A binder at this site must cover hydrophobic side chains that lie among charged ones, on a surface where helices meet a short stretch of strand. Burying the valine, alanine and leucines can pay, but covering a glutamate or a backbone group without offering it a partner carries a cost. The target is a bacterial protein with a LysR-type helix-turn-helix domain, and the binder was a nanobody, numbered sequentially along its chain. All structures and binding outcomes here were computed, not measured.

Target: MELRVLRYFQAVVAELNISRAAERLHVSQPTISRQLKDLEDELGVTLFERNGRHISLTSSGEYFATQANQIIALADKTLANINTAKEISGTIELGSAEMRSFFDDCSVD

Starting nanobody: QVQLVESGGGLVQAGDSLRVSCAGSGFDFGISTMGWFRQAPGKEREFVASIFSFGLTNYADSVRGRFTISRDNAESMMYLQMNSLKPEDTAVYYCAAHDPERGFSLEPESYAYWGQGTQVTVSS

Folding the sequences together gives this model.
């Protein structure tokens, strides 16, 4: 599982439309579709369902969307901190409040 | 029990801005996906915007670039900032909370709880 595919997944969640996600990411629609199918195969679950022209998230897809957001946020925070790490002077507080509220209520622990 | 209460509707002129609000209680707002829908007379209820608990948003094409959905989890509030309003935006606007037991979609059927609605009227 690669960060690139998690970002593809997140773009599709934000658009619920493969064509719009492909435009946002500057990749082809077949590329996104293949990457998402490979992700579903790797996870052993279906993340999206197609209802006519519309895409929806399955229950597994919603769970994965929440987890993927946390993974991506941590990756972005790490890159930001490394890029400014030569002279770090601030407190690290990214994502803690919202993520803690979610975990406290979701009982994923 | 779940309650969703909209406010901020009213009569405005085309080109104006308006902000509607939704107060949520009786459920864990901070982990809930929330949405705005609207219904014009004689039309079906249609999707406007949604926001996941972690901030990711979806918009209907008809409002993209003009409307902004946001949330304040600490206050259990959701907002819809509506800019550059058009007469075709005239509708009752509904706050809705997604049912996590259903798959998420932009359709009303993925939402379990609904507010009473607030009227937004845009005159030319």
């Amino acid at each position: 599982m690669e960060l690139r595919v998690l970002r593809y997944f997140q773009a599709v969640v934000a658009e619920l439309n493969i064509s719009r996600a492909a435009e946002r990411l500057h990749v082809s629609q077949p590329t996104i579709s293949r990457q998402l199918k490979d992700l579903e195969d790797e996870l052993g679950v279906t993340l999206f369902e197609r209802n006519g022209r519309h895409i929806s998230l399955t229950s597994s897809g919603e769970y994965f969307a929440t987890q993927a957001n946390q993974i991506i946020a941590l990756a972005d925070k790490t890159l930001a901190n490394i890029n400014t790490a030569k002279e770090i002077s601030g407190t690290i507080e990214l994502g803690s409040a919202e993520m803690r509220s979610f975990f406290d209520d979701c009982s994923v622990d | 029990q779940v309650q969703l209460v909209e406010s901020g509707g009213g009569l405005v002129q085309a080109g104006d801005s308006l902000r509607v609000s939704c107060a949520g209680s009786g459920f864990d707002f901070g982990i809930s996906t929330m949405g705005w829908f609207r219904q014009a007379p004689g039309k079906e209820r249609e999707f406007v915007a949604s926001i996941f608990s972690f901030g990711l948003t979806n918009y209907a094409d008809s409002v993209r670039g003009r409307f902004t959905i946001s949330r304040d989890n600490a206050e259990s509030m959701m907002y819809l900032q509506m800019n550059s309003l058009k007469p075709e935006d005239t509708a009752v606007y509904y706050c809705a909370a997604h049912d996590p037991e259903r798959g998420f979609s932009l359709e009303p059927e993925s939402y379990a709880y609904w507010g009473q609605g607030t009227q937004v009227t845009v005159s030319s």

At the start, the nanobody's CDR2 lay against the target's helices, with Phe52 on target Val13 and Leu57. CDR3 reached the strand around target Leu57, while framework Asp61 and Arg64 formed salt bridges with target Arg20 and Glu15, respectively. Each step altered the template, meaning the best design up to that point.

## Step 1: Asn58Arg/Glu101Asp

Set against the template, Asn58Arg/Glu101Asp was predicted to bind far worse. In CDR2, Asn58 had hydrogen-bonded to the backbone of target Val13 and Ala14, whereas Glu101 in CDR3 had no steady contact. The variant had no reliable pose. Arginine may have been too long for a spot so near the target backbone, though the swaps were not separated.

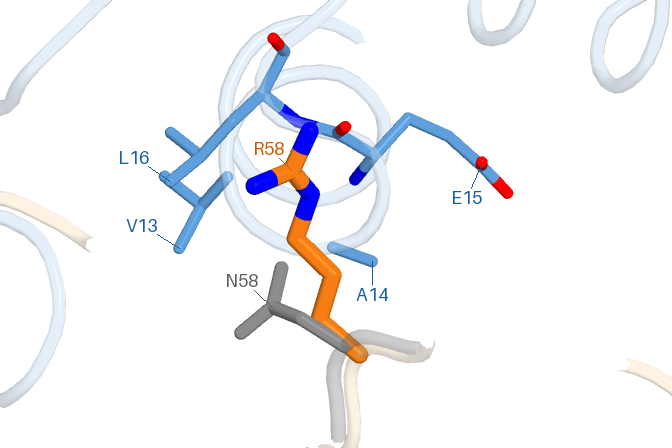
Asn58Arg overlaid on the earlier pose near target Val13 to Leu16, with the old side chain gray, the new one orange and target residues blue. Dashes in these pictures mark polar contacts in a single prediction; some don't hold up in repeat predictions, and the text doesn't count them.

## Step 2: Gly103Arg

Gly103Arg was likely a setback. The CDR3 glycine had only grazed target Leu57 and Glu62, and with arginine the binder could not be placed with confidence. Despite the glutamates nearby, a long, flexible cation evidently brought no benefit.

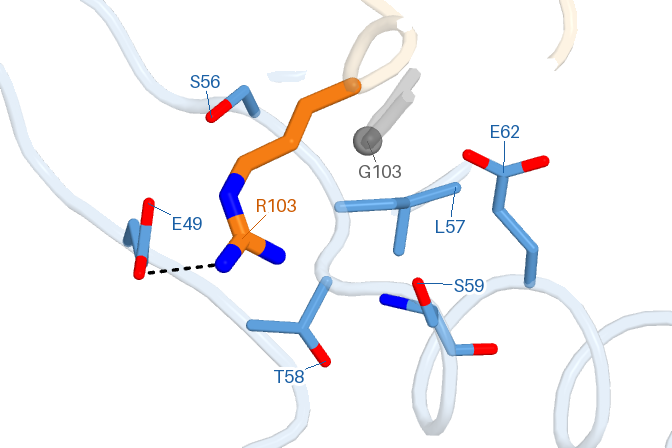
Gly103Arg beside target Glu49, Leu57, Thr58 and Glu62.

## Step 3: Asn58Phe

Once Asn58Phe was introduced, the nanobody became a far weaker binder in the prediction. No dependable pose emerged. Phenylalanine cannot make asparagine's side-chain hydrogen bonds, and its rigid ring was probably too bulky to settle against target Ala14 in compensation.

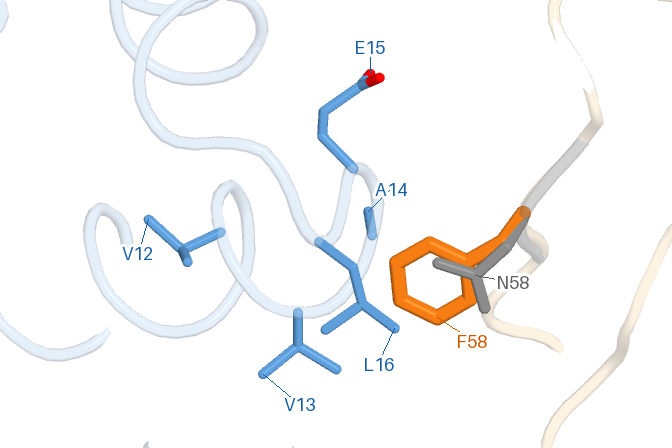
Asn58Phe overlaid on the earlier pose near target Val12 to Leu16.

## Step 4: Ile31Leu/Ser53Gly

Engineered into the template, Ile31Leu/Ser53Gly greatly loosened predicted binding. Neither Ile31 in CDR1 nor Ser53 in CDR2 had touched the target steadily, so contacts do not explain why the pose became uncertain. Glycine may have slackened the loop between the binder's Phe52 and Phe54.

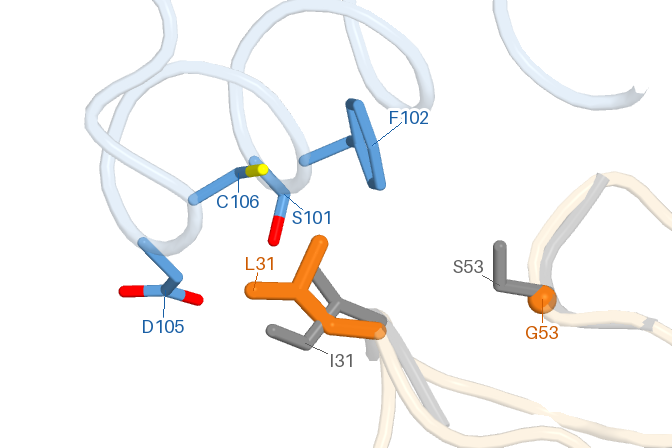
Ile31Leu/Ser53Gly overlaid on the earlier pose near target Ser101, Phe102, Asp105 and Cys106.

## Step 5: Asn58Gln/Phe104Met

The Asn58Gln/Phe104Met mutant was expected to bind far less avidly than the template. Phe104 in CDR3 had rested on target Leu16, Leu57 and Glu62, with its backbone hydrogen-bonded to Leu57 and Glu62. Both swaps put more flexible side chains at contact positions, and either could have cost the variant a well-defined pose.

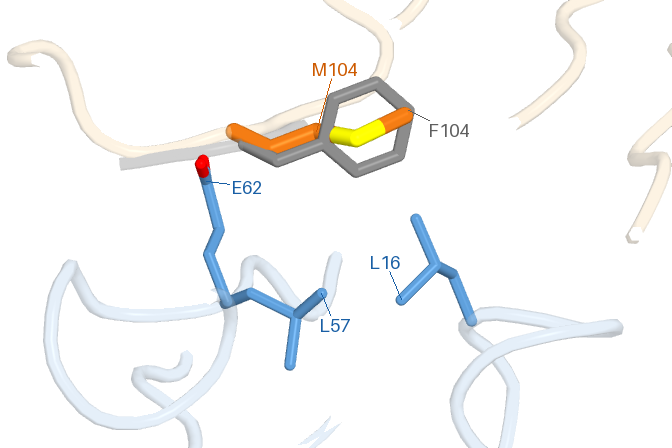
Phe104Met overlaid on the earlier pose near target Leu16, Leu57 and Glu62.

## Step 6: His98Arg/Glu101Tyr

As for His98Arg/Glu101Tyr, the binder ended up with much poorer computed binding. His98 in CDR3 had packed against and hydrogen-bonded to target Glu62, while Glu101 had no lasting partner. Arginine could in principle pair with that glutamate, but no credible pose supported this, and the tyrosine's share remained unknown.

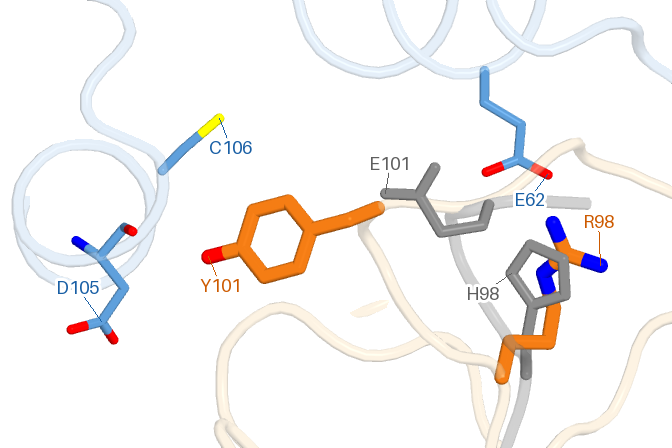
His98Arg/Glu101Tyr overlaid on the earlier pose near target Glu62, Asp105 and Cys106.

## Step 7: Gly103His

Compared with the template, Gly103His was predicted to bind better. Where glycine had made only glancing contact, histidine hydrogen-bonded to target Glu49 and packed against Glu49, Leu57 and Thr58. Its compact polar ring seemingly suited this space as arginine had not. The gain came even though the binder's Phe104 lost its packing on Leu57 and its backbone bond to Glu62. This variant became the template.

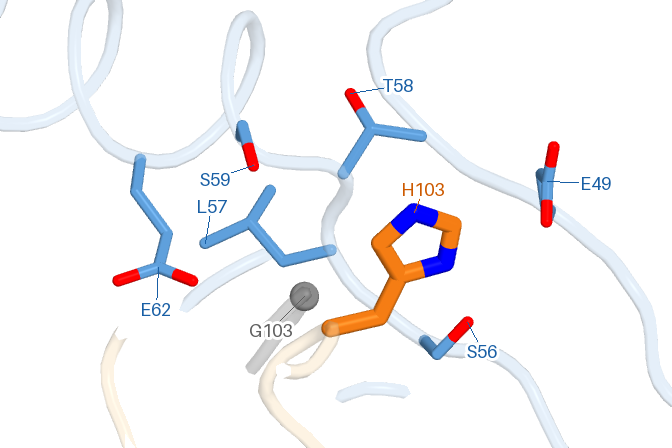
Gly103His beside target Glu49, Leu57, Thr58 and Glu62.

## Step 8: Phe54Ser/Phe104Lys

Phe54Ser/Phe104Lys was likely a major setback. Phe54 in CDR2 had covered target Ala65, Thr66 and Asn69, and Phe104 still lay on target Leu16 and Glu62. Replacing both rings with polar side chains left no trustworthy pose, plausibly because so much hydrophobic packing was removed.

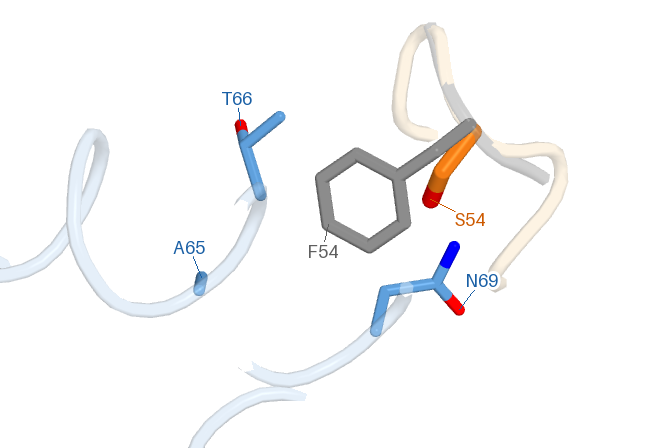
Phe54Ser overlaid on the earlier pose near target Ala65, Thr66 and Asn69.

## Step 9: Leu56Ile/Ser105Val

With Leu56Ile/Ser105Val in place, the nanobody was modelled as a much weaker binder. Leu56 in CDR2 had nestled against target Gln10, Val13 and Ala14, and Ser105 in CDR3 against target Ser56. The variant's placement was uncertain. Both replacements branch close to the backbone, which either site might have been unable to accommodate.

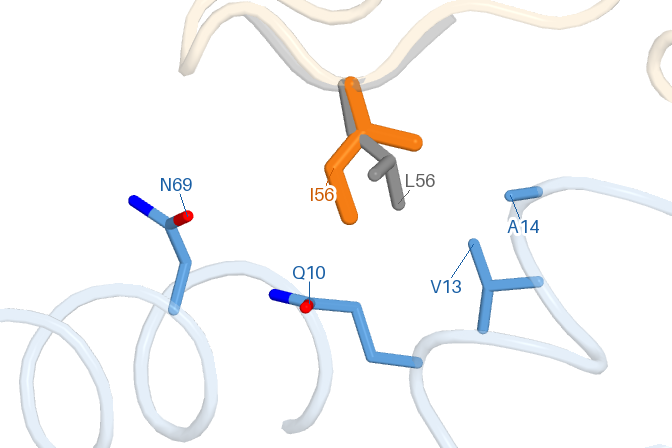
Leu56Ile overlaid on the earlier pose near target Gln10, Val13, Ala14 and Asn69.

## Step 10: Leu56Tyr

Built into the template, Leu56Tyr sharply loosened computed binding. No convincing pose replaced leucine's fit against target Gln10, Val13 and Ala14. This lone swap suggested that the helix surface suited leucine's particular shape and had little room for an aromatic ring.

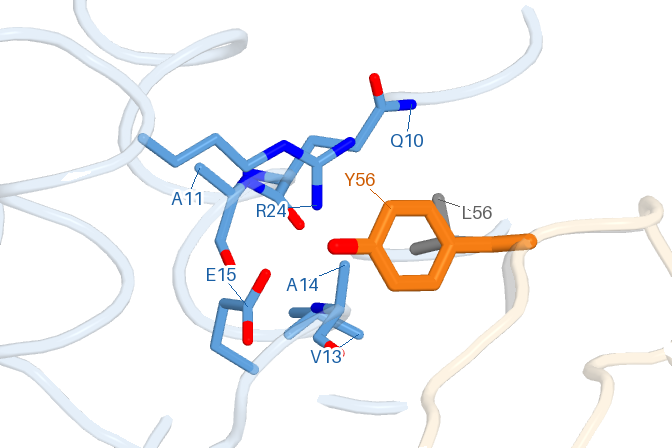
Leu56Tyr overlaid on the earlier pose near target Gln10, Val13, Ala14 and Arg24.

## Step 11: Thr57Ile

The Thr57Ile mutant was expected to bind less avidly than the template. This CDR2 residue merely brushed target Ala14 both before and after, so the contacts offered no explanation. The extra hydrophobic bulk found nothing new to cover.

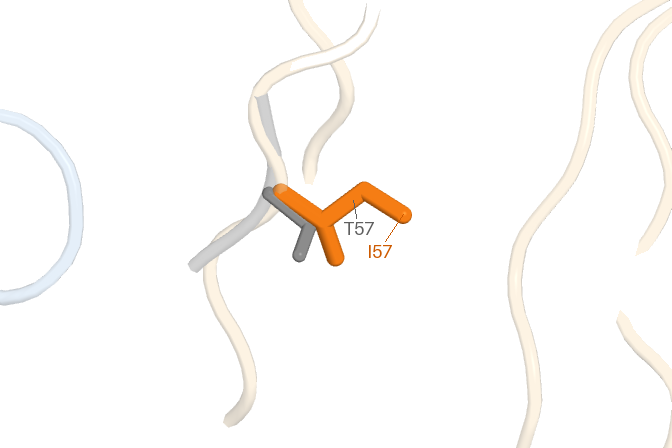
Thr57Ile, with no target residue near enough to be drawn.

## Step 12: Ile31Thr/Phe104Ile

With Ile31Thr/Phe104Ile, the binder ended up binding better in the prediction. Ile104 kept the backbone hydrogen bond to target Leu57 and the packing on Glu62, and traded contact with Leu16 for packing on Leu57. Thr31, like the isoleucine before it, had no steady contact. A closer fit to the strand was a plausible cause, but neither swap was tested alone. Both entered the template.

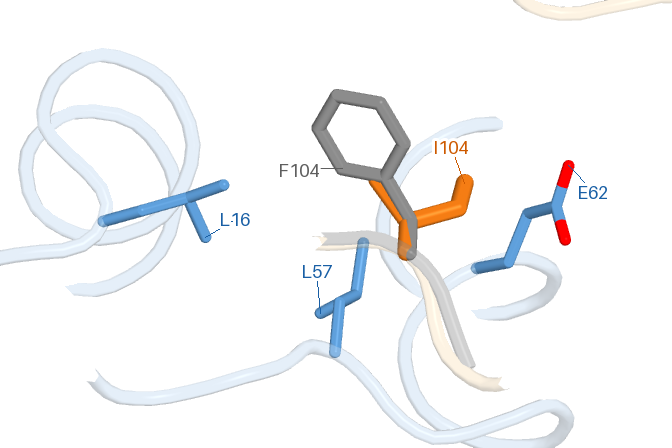
Phe104Ile beside target Leu16, Leu57 and Glu62.

## Step 13: Thr33Ile/His103Met

Weighed against the template, Thr33Ile/His103Met was predicted to bind far worse. Thr33 in CDR1 had lightly touched target Glu62, and His103 had packed on target Glu49, Leu57 and Thr58. The variant lacked a reliable pose, perhaps because both swaps removed a polar group near a glutamate.

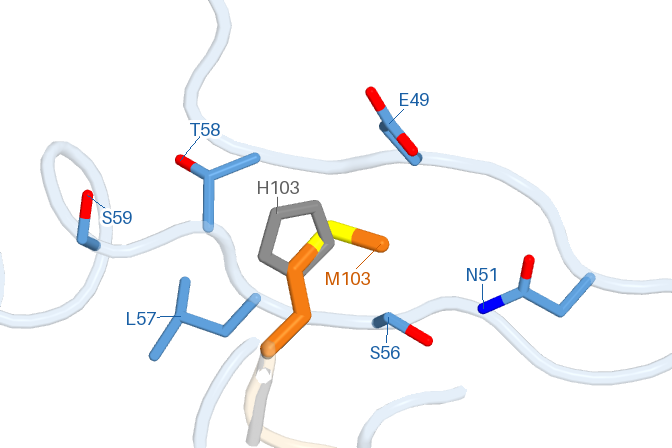
His103Met near target Glu49, Asn51, Leu57 and Thr58.

## Step 14: Asn58Gln/Ile104Leu

Asn58Gln/Ile104Leu was likely a step backward. Gln58 still packed on target Ala14 and bonded to the Val13 backbone, but lost the hydrogen bond to Ala14. Leu104 reproduced isoleucine's contacts with target Leu57 and Glu62. The missing bond was the visible difference, although leucine's altered shape may also have mattered.

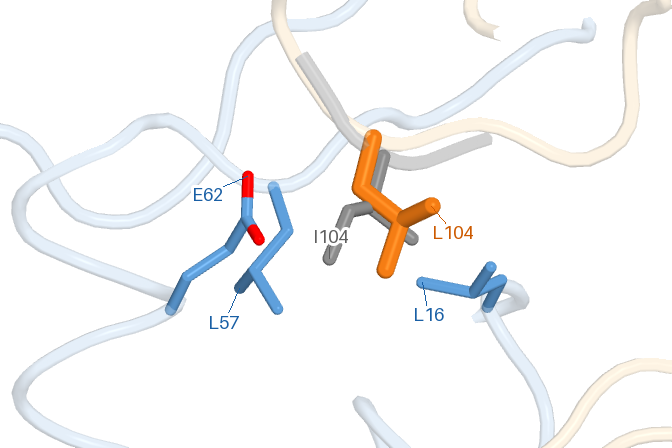
Ile104Leu beside target Leu16, Leu57 and Glu62.

## Step 15: Thr57Ser/Asn58Ile

Once Thr57Ser/Asn58Ile was introduced, the nanobody became a tighter binder in the model. Ile58 gave up asparagine's backbone hydrogen bonds and extended its packing from target Ala14 to Glu15 and Leu16. Ser57 just skimmed Ala14, as threonine had. A compact hydrophobe apparently could replace those bonds where phenylalanine could not, though serine's contribution was not isolated. Both swaps were carried forward.

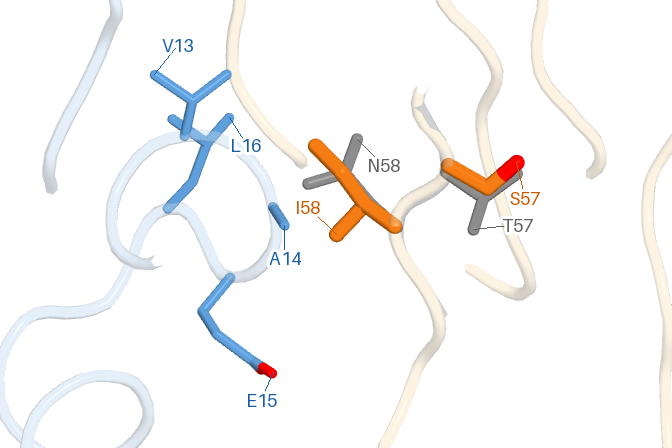
Thr57Ser/Asn58Ile beside target Val13, Ala14, Glu15 and Leu16.

## Step 16: Ile104Lys

Placed in the template, Ile104Lys greatly weakened predicted binding. Isoleucine had packed on target Leu57 and Glu62, and with lysine no firm pose was found. Any attraction to Glu62 was presumably outweighed by the cost of putting a charge against the leucine.

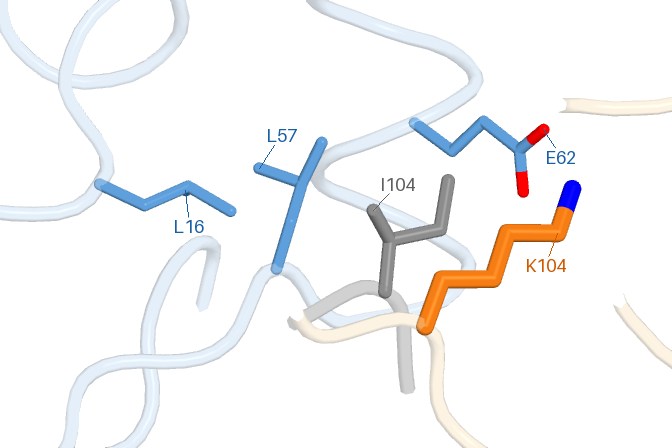
Ile104Lys overlaid on the earlier pose near target Leu16, Leu57 and Glu62.

## Step 17: Thr33Glu/Glu107Ile

The Thr33Glu/Glu107Ile mutant was expected to bind much less avidly than the template. Glu107 in CDR3 had by then formed a hydrogen bond with target His54, which isoleucine's side chain could not keep. Glu33 also risked repulsion from target Glu62. With no clear pose, the two possible causes could not be distinguished.

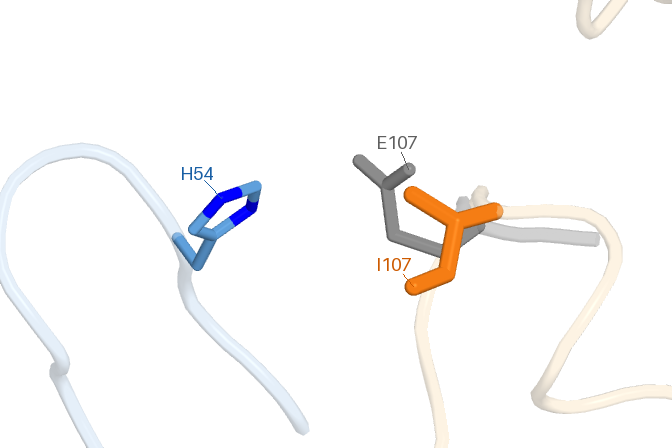
Glu107Ile overlaid on the earlier pose near target His54.

## Step 18: Leu56Val/Ser57Arg

As for Leu56Val/Ser57Arg, the binder ended up with far worse modelled binding. Val56 reached only target Ala14, losing Gln10 and Val13, and the binder's Ile58 no longer packed on target Glu15. Arg57 added nothing beyond the same faint touch on Ala14. Valine was probably too short, though arginine may have contributed.

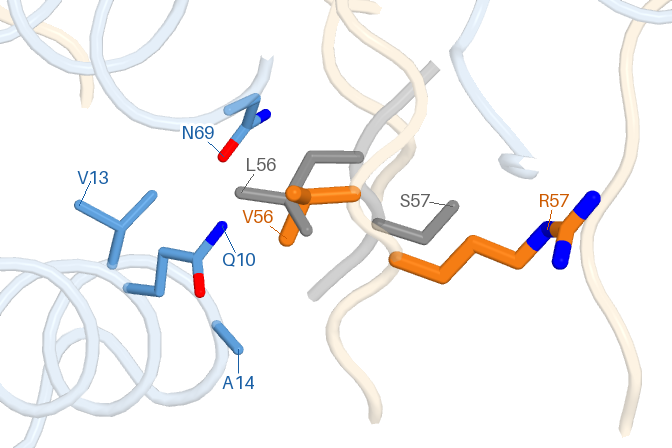
Leu56Val/Ser57Arg near target Gln10, Val13, Ala14 and Asn69.

## Step 19: Phe54Met/Ile104Met

Measured only by prediction against the template, Phe54Met/Ile104Met was judged to bind far worse. Phe54 had lain across target Ala65, Thr66 and Asn69, and Ile104 on target Leu57 and Glu62. The methionines preserved hydrophobicity but yielded no dependable pose, hinting that at least one site needed a more defined shape.

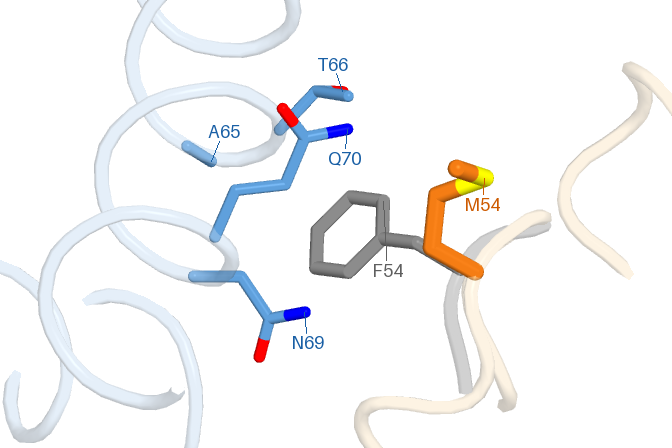
Phe54Met overlaid on the earlier pose near target Ala65, Thr66, Asn69 and Gln70.

## What the target wants

The best design came from step 15 and carried Ile31Thr/Thr57Ser/Asn58Ile/Gly103His/Phe104Ile. It was predicted to bind far better than the starting nanobody, with a confidently modelled interface.

Final nanobody: QVQLVESGGGLVQAGDSLRVSCAGSGFDFGTSTMGWFRQAPGKEREFVASIFSFGLSIYADSVRGRFTISRDNAESMMYLQMNSLKPEDTAVYYCAAHDPERHISLEPESYAYWGQGTQVTVSS

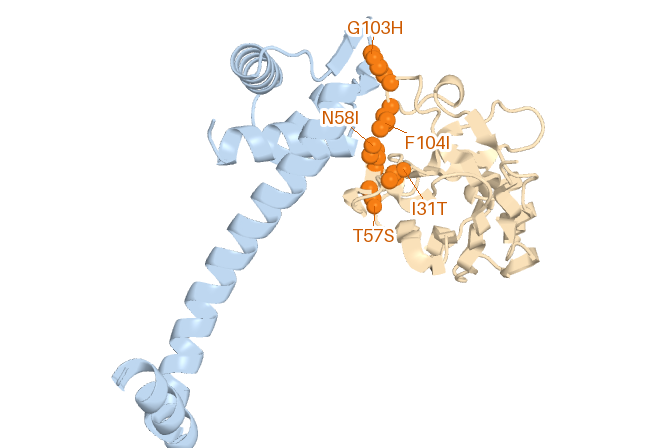
The final complex, with the target pale blue, the binder pale orange and side chains changed from the start as orange spheres.

The predictions favored closely fitted hydrophobes in CDR2: Phe54 on target Ala65, Thr66 and Asn69, Leu56 on target Gln10, Val13 and Ala14, and Ile58 on target Ala14 to Leu16, with a small residue at binder position 57. In CDR3 they favored a compact polar ring, His103, toward target Glu49, and a branched hydrophobe, Ile104, packed on target Leu57 and bonded to it backbone to backbone.

The binder's Phe52 and Leu106 and the salt bridges from Asp61 and Arg64 persisted but were never tested. Ser105 against target Ser56 and Glu107 against target His54 were changed only in paired swaps, both unfavorable.

The predictions disfavored the aromatics tried at binder positions 56 and 58, isoleucine at 57, arginine at 103 and lysine at 104, each shown by a single swap. Paired swaps cautioned, less firmly, against methionine at 54, 103 or 104 and against any departure from leucine at 56. Overall, side chains shaped to the local surface fared better than long charged ones placed near the target's glutamates.